Scientist: The target is the DUF4926 domain-containing protein from Gammaproteobacteria, and the binder is a three-helix miniprotein.
Target sequence: MPYTKCSQCGEEFHLRITSDDSLKDLKGKEESGRVHCIGCFKSIKEYDVVKVIKLNKNVPEAKVGDIGAVVMVYGNQEFEVECVLKNGYTKWLGTFTKSQLKWVQPPPELNT
Starting binder sequence: QQLFIARLRLFKKTGNTGITIILYIIFIILREKLIKILQKEGINDPYITIRYKIEIYKFIKKIMKKLKKQ
Nothing here is measured: the structures are computed, and each effect is inferred by comparing how a structure prediction model scores the interfaces. First variant: Arg9Lys + Tyr57Ile. In the parent sequence, Arg9 on helix 1 only grazes the target's Glu80, while Tyr57 on helix 3 packs against Val71 and Glu82 on the target's strands and hydrogen-bonds to Glu82. In which direction does the pair push binding?

Colleague: Sharply downward, by prediction, so the parent sequence stays. The model no longer settles on a confident placement, so there are no new contacts to read. Isoleucine can't make a side-chain hydrogen bond to Glu82, which may be part of the cost, but the two mutations aren't separated here.

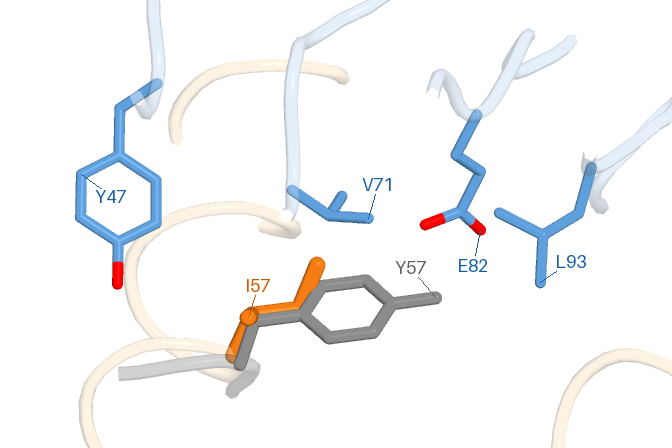
Close-up of Tyr57Ile, with the old side chain in gray, the new one in orange, and the target's Tyr47, Val71, Glu82 and Leu93 in blue. Each close-up shows one of several predicted models, with close polar atoms joined by dashes; the text follows the consensus of the predictions, so the two can differ.

Scientist: Next, Ala6Arg on helix 1. Ala6 packs against the target's Leu93, on a strand. Would this variant bind weaker than the parent, or stronger?

Colleague: Stronger, the model predicts, and Arg6 is carried forward. It still packs on Leu93, and the binder's neighboring Leu3 now reaches Leu93 too. Arginine's long side chain probably covers more of that surface than alanine's single methyl group.

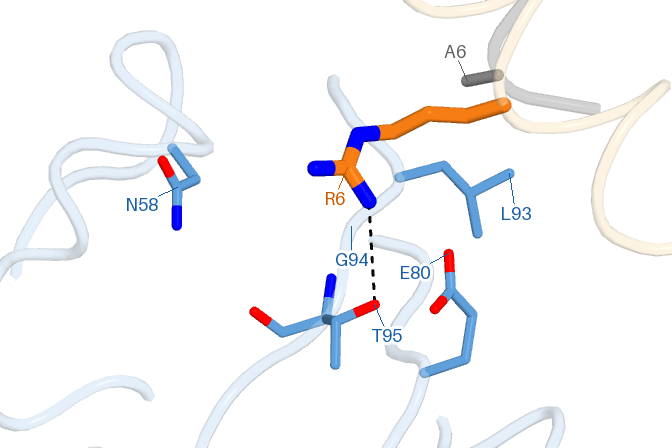
Close-up of Ala6Arg, with the target's Asn58, Glu80, Leu93, Gly94 and Thr95.

Scientist: Now Ile48Gln, on helix 3. Ile48 has only a marginal contact with Thr112, near the target's C-terminal end. Is this variant going to bind the target worse?

Colleague: No, about equally, as far as the prediction can tell, so Ile48 stays. Gln48 does pick up hydrogen bonds to the backbone of the target's Glu109 and Asn111, and it packs on Asn111. The contacts don't explain why that brings no gain.

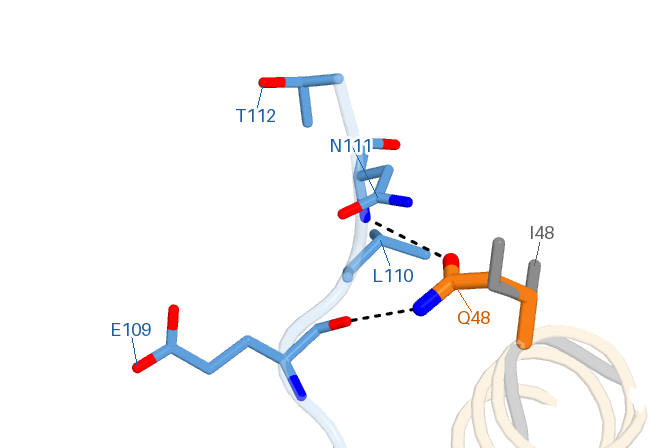
Close-up of Ile48Gln, with the target's Glu109, Leu110, Asn111 and Thr112.

Scientist: Take Ile50Thr + Arg51Phe, also on helix 3. Ile50 packs on the target's Val84 and Pro108. Arg51 packs on Pro108 and Leu110 and hydrogen-bonds to the backbone of Pro108. Which way does binding go?

Colleague: Steeply down, according to the model, and neither mutation is kept. The pose is no longer confident, so the new contacts can't be read. Threonine is smaller and more polar than isoleucine, and phenylalanine can't supply arginine's hydrogen bond. Either loss could matter, and the variant doesn't say which does.

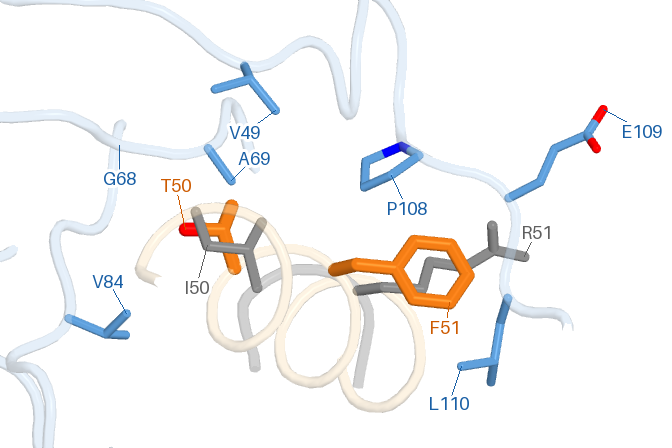
Close-up of Ile50Thr and Arg51Phe, with the target's Val49, Gly68, Ala69, Val84, Pro108, Glu109 and Leu110.

Scientist: On helix 2, Ile35Lys + Leu38Trp. Both face a target loop: Ile35 packs on Gly88 and Tyr89, Leu38 on Asn87. Weaker than the parent, or stronger?

Colleague: Weaker, most likely, so both original residues remain. Lys35 keeps Tyr89 but loses Gly88. Trp38 holds Asn87 and adds Gly88, while the binder's Arg31 lets go of Tyr89. A charged lysine may suit this packing spot less well than isoleucine, though the tryptophan could equally be at fault.

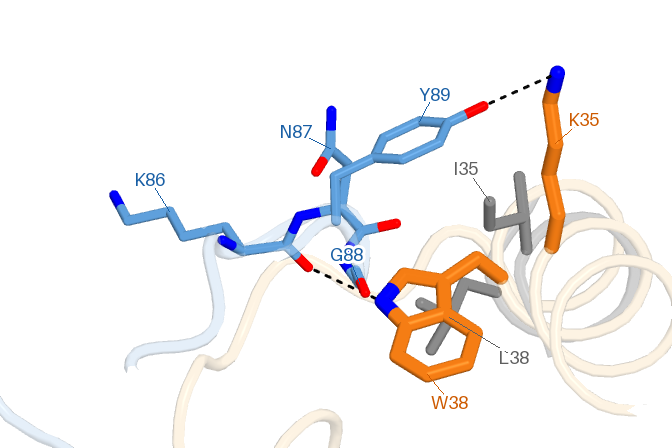
Close-up of Ile35Lys and Leu38Trp, with the target's Lys86, Asn87, Gly88 and Tyr89.

Scientist: What about Leu38Val alone? Leu38 still packs on Asn87 in the parent. Does this variant bind worse?

Colleague: No, it is expected to come out roughly level, and Leu38 is retained. Val38 also packs on Asn87, though Arg31 again loses Tyr89. Both side chains are greasy and similar in size, which probably explains the tie.

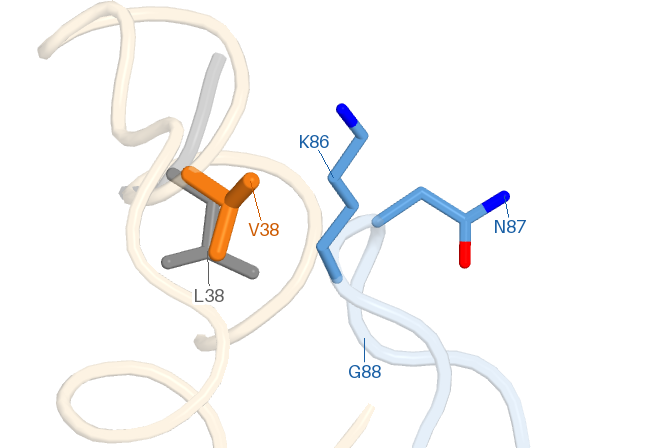
Close-up of Leu38Val, with the target's Lys86, Asn87 and Gly88.

Scientist: Back to helix 1 with Arg7Leu + Leu10Ala. Arg7 forms a salt bridge with the target's Glu82 and a hydrogen bond to Thr90, and Leu10 packs on Met72. Where does this push binding?

Colleague: Downward, in the model's estimate, and the parent stands. Confidence in the pose is lost, so there are no new contacts to compare. Leucine cannot pair with Glu82's negative charge, and alanine offers Met72 less surface. The two effects can't be told apart.

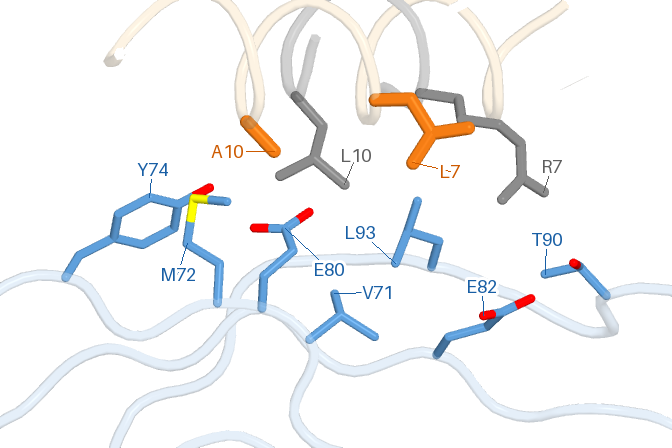
Close-up of Arg7Leu and Leu10Ala, with the target's Val71, Met72, Tyr74, Glu80, Glu82, Thr90 and Leu93.

Scientist: Then a triple: Arg7Asn + Leu38Glu + Thr49Gln. Arg7 and Leu38 have the contacts we've covered, and Thr49 on helix 3 hydrogen-bonds to the backbone of Lys86. Stronger or weaker?

Colleague: Weaker, by prediction, and none of the three is adopted. Asn7 merely brushes Leu93, Glu38 just reaches Gly88, and Gln49 keeps the bond to Lys86's backbone. Losing the Arg7 salt bridge is a plausible cause, but three changes at once leave that open.

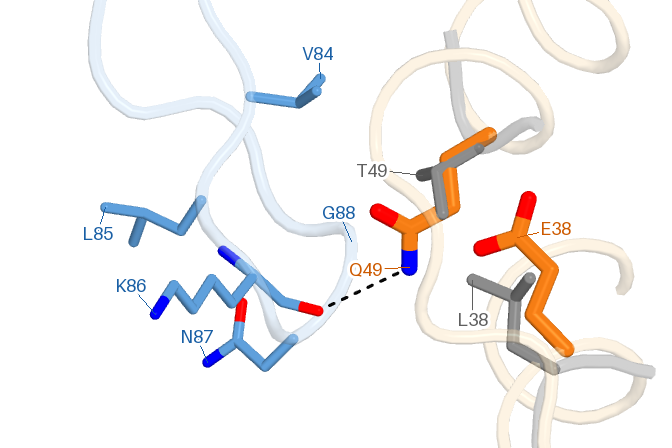
Close-up of Leu38Glu and Thr49Gln, with the target's Val84, Leu85, Lys86, Asn87 and Gly88.

Scientist: Here's a single mutation, Tyr57Arg. Tyr57 still packs on Val71 and Glu82 and hydrogen-bonds to Glu82. Is this one going to bind worse?

Colleague: Yes, much worse in the prediction, so Tyr57 stays. No confident pose survives. Since nothing else changes, the loss belongs to this position. Arginine could in principle pair with Glu82, so a matching charge apparently doesn't replace the aromatic ring.

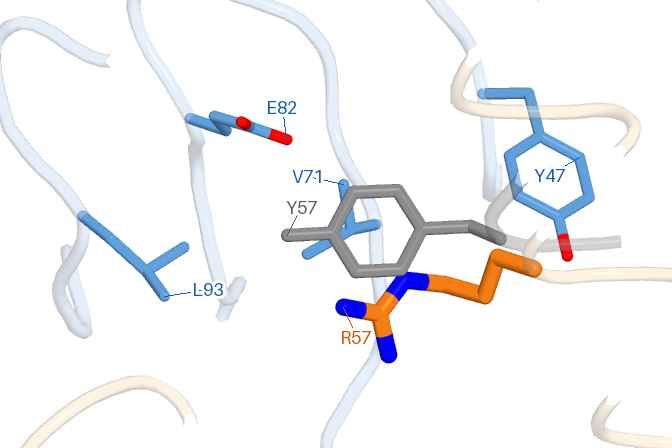
Close-up of Tyr57Arg, with the target's Tyr47, Val71, Glu82 and Leu93.

Scientist: Next, Arg31Gln + Pro46Leu. Arg31 on helix 2 packs on Tyr89, and Pro46 on helix 3 has no lasting target contact in the current parent. In which direction?

Colleague: Upward, the model suggests, and both mutations join the parent sequence. Gln31 hydrogen-bonds to Thr90, while Leu46 packs on the target's Ile67 and Lys86. The new greasy contact at 46 likely helps, but the pair can't be divided.

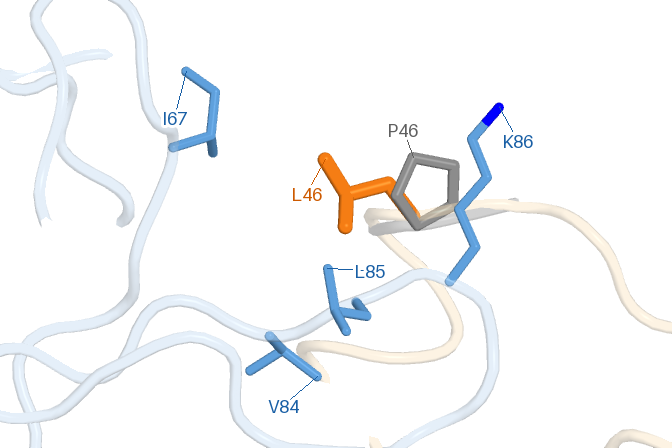
Close-up of Pro46Leu, with the target's Ile67, Val84, Leu85 and Lys86.

Scientist: Now Ile35Ser + Ile50Val + Tyr57Lys. In the parent, Ile35 packs on Gly88 and Tyr89, Ile50 on Val84 and Pro108, and Tyr57 on Val71 and Glu82, with its hydrogen bond to Glu82. Weaker or stronger?

Colleague: Far weaker, if the prediction holds, and all three are dropped. Ser35 keeps Tyr89 and hydrogen-bonds to Asn87's backbone, but loses Gly88. Val50 loses Val84. Lys57 forms a salt bridge with Glu82 and still touches Val71. As with Tyr57Arg, positive charge at 57 seems a poor substitute for the ring, though the other two may contribute.

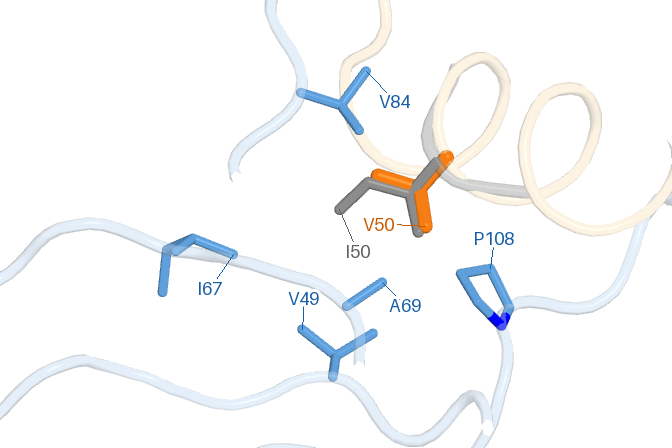
Close-up of Ile50Val, with the target's Val49, Ile67, Ala69, Val84 and Pro108.

Scientist: Another triple, Leu3Ile + Leu38Ile + Lys53Arg. Leu3 packs on Thr90 and Leu93, and Leu38 on Asn87. Lys53 on helix 3 packs on Glu82 and Val84, bridges to Glu82, and hydrogen-bonds to Thr90 and Gly88's backbone. Does this variant bind worse?

Colleague: No, better, on the model's reading, and all three are carried forward. Ile3 packs on Thr90 and Trp92, and Ile38 stays on Asn87. Arg53 keeps the salt bridge and both hydrogen bonds, while Thr49 takes over the packing on Val84. Every swap preserves the character of its side chain, which may be why nothing essential is lost. Which one brings the gain is unclear.

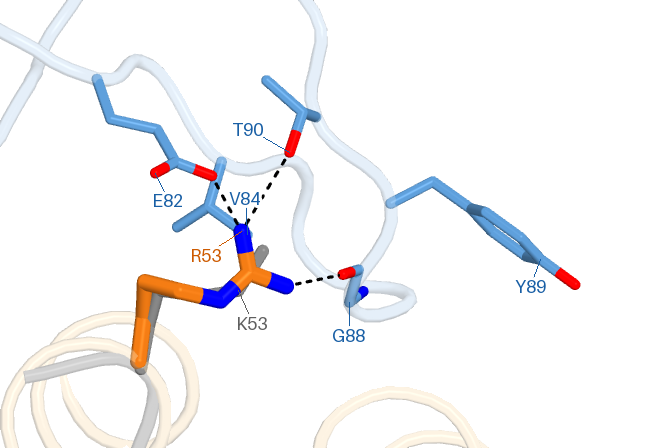
Close-up of Lys53Arg, with the target's Glu82, Val84, Gly88, Tyr89 and Thr90.

Scientist: Tyr47Asn, on its own. Tyr47 on helix 3 packs on the target's Val49, Gln105 and Pro108. Where does binding move?

Colleague: Nowhere much, by prediction, so Tyr47 remains. Asn47 keeps only Pro108, and the binder's Ile54 loses Ala69. You'd expect a cost from that, and the contacts don't show what offsets it.

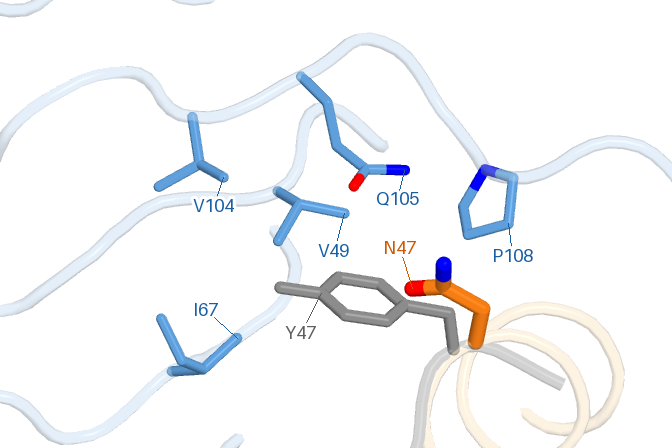
Close-up of Tyr47Asn, with the target's Val49, Ile67, Val104, Gln105 and Pro108.

Scientist: Consider Arg6Asn + Leu10Asn + Phe27Met. Arg6 packs on Leu93 and Gly94, Leu10 on Met72 and Glu80, and Phe27 on helix 2 has no stable target contact. Stronger than the parent, or weaker?

Colleague: Weaker, it's predicted, and the parent is unchanged. Asn6 holds Leu93 and hydrogen-bonds to its backbone, but loses Gly94. Asn10 gains a hydrogen bond to Tyr74 and gives up Met72. Polar asparagine is probably a poor partner for greasy Met72, though the three mutations aren't isolated.

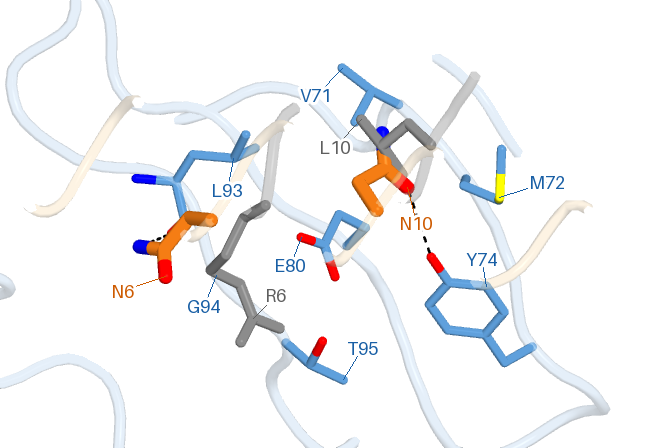
Close-up of Arg6Asn and Leu10Asn, with the target's Val71, Met72, Tyr74, Glu80, Leu93, Gly94 and Thr95.

Scientist: And Tyr57Met + Lys61Glu? Tyr57 now packs on the target's Tyr47 as well as Val71 and Glu82, with its hydrogen bond to Glu82. Lys61, also on helix 3, bridges to Glu46 and hydrogen-bonds to Tyr47 and Val71's backbone. Worse?

Colleague: Yes, the model expects worse, so both residues stay. Met57 keeps only Val71. Glu61 still hydrogen-bonds to Tyr47 but sits near Glu46, and two negative charges should repel. That may account for part of the loss, alongside the missing tyrosine.

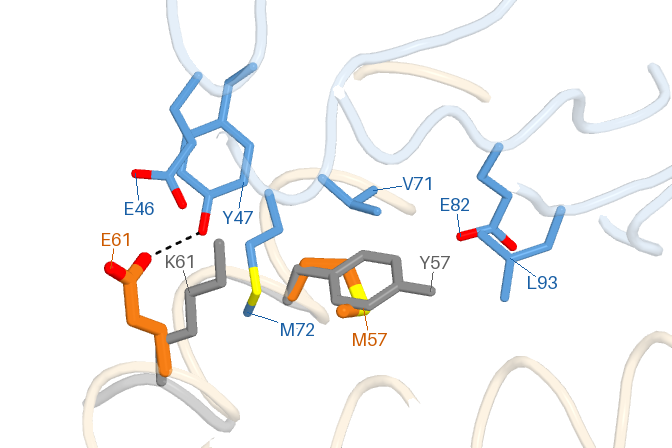
Close-up of Tyr57Met and Lys61Glu, with the target's Glu46, Tyr47, Val71, Met72, Glu82 and Leu93.

Scientist: Arg6Leu + Arg7Leu + Ile38Asp. Arg6 packs on Leu93 and Gly94, Arg7 bridges to Glu82 and hydrogen-bonds to Thr90, and Ile38 packs on Asn87. Which direction?

Colleague: Strongly downward, in the prediction, and none is accepted. Leu6 packs on Glu80 and Leu93, but Leu7 and Asp38 have no steady contact with the target. Removing the charge that pairs with Glu82 likely hurts, though its share can't be separated from the rest.

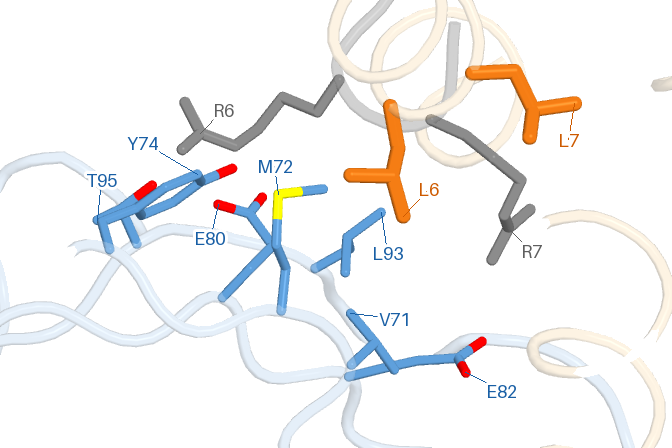
Close-up of Arg6Leu and Arg7Leu, with the target's Val71, Met72, Tyr74, Glu80, Glu82, Leu93 and Thr95.

Scientist: So which design ends up best?

Colleague: The parent that carries Leu3Ile, Ala6Arg, Arg31Gln, Leu38Ile, Pro46Leu and Lys53Arg. It is predicted to bind far more strongly than the start, with a confident modelled interface.
Final binder sequence: QQIFIRRLRLFKKTGNTGITIILYIIFIILQEKLIKIIQKEGINDLYITIRYRIEIYKFIKKIMKKLKKQ

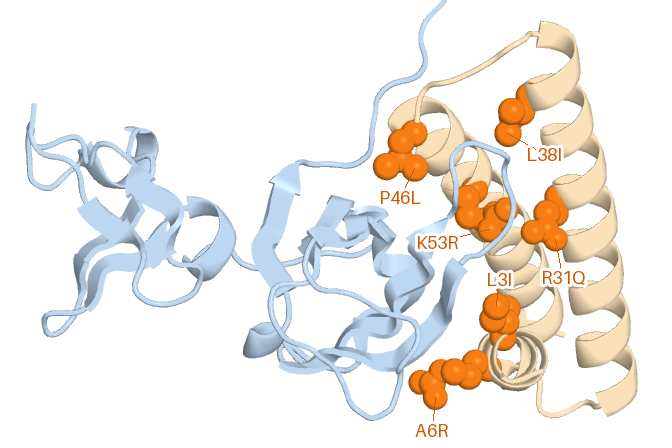
The whole final complex, with the target in pale blue, the binder in pale orange, and the side chains that differ from the start as orange spheres.

Scientist: What does this target want from a binder, then?

Colleague: The predictions favor a tyrosine at 57, above all, against Val71 and Glu82. Arginine alone there is heavily penalized, and isoleucine, lysine and methionine all sit in losing combinations. Around it, they favor positive charge facing the target's acids: Arg7 and Arg53 at Glu82, Lys61 at Glu46. Avoid neutral residues at 7 and a negative one at 61, though those losses came in combinations.

Greasy side chains look right at 10 for Met72, at 35 and 38 for the 87 to 89 loop, at 46 for Ile67, and at 50 for Val84 and Pro108. At 38, leucine and valine are predicted equal, while acidic residues appear only in losing sets. A long arginine at 6 is favored over alanine. Positions 47 and 48 look tolerant of the single changes tried. And an extra hydrogen bond isn't a promise of stronger binding: Ile48Gln gains two with no predicted benefit.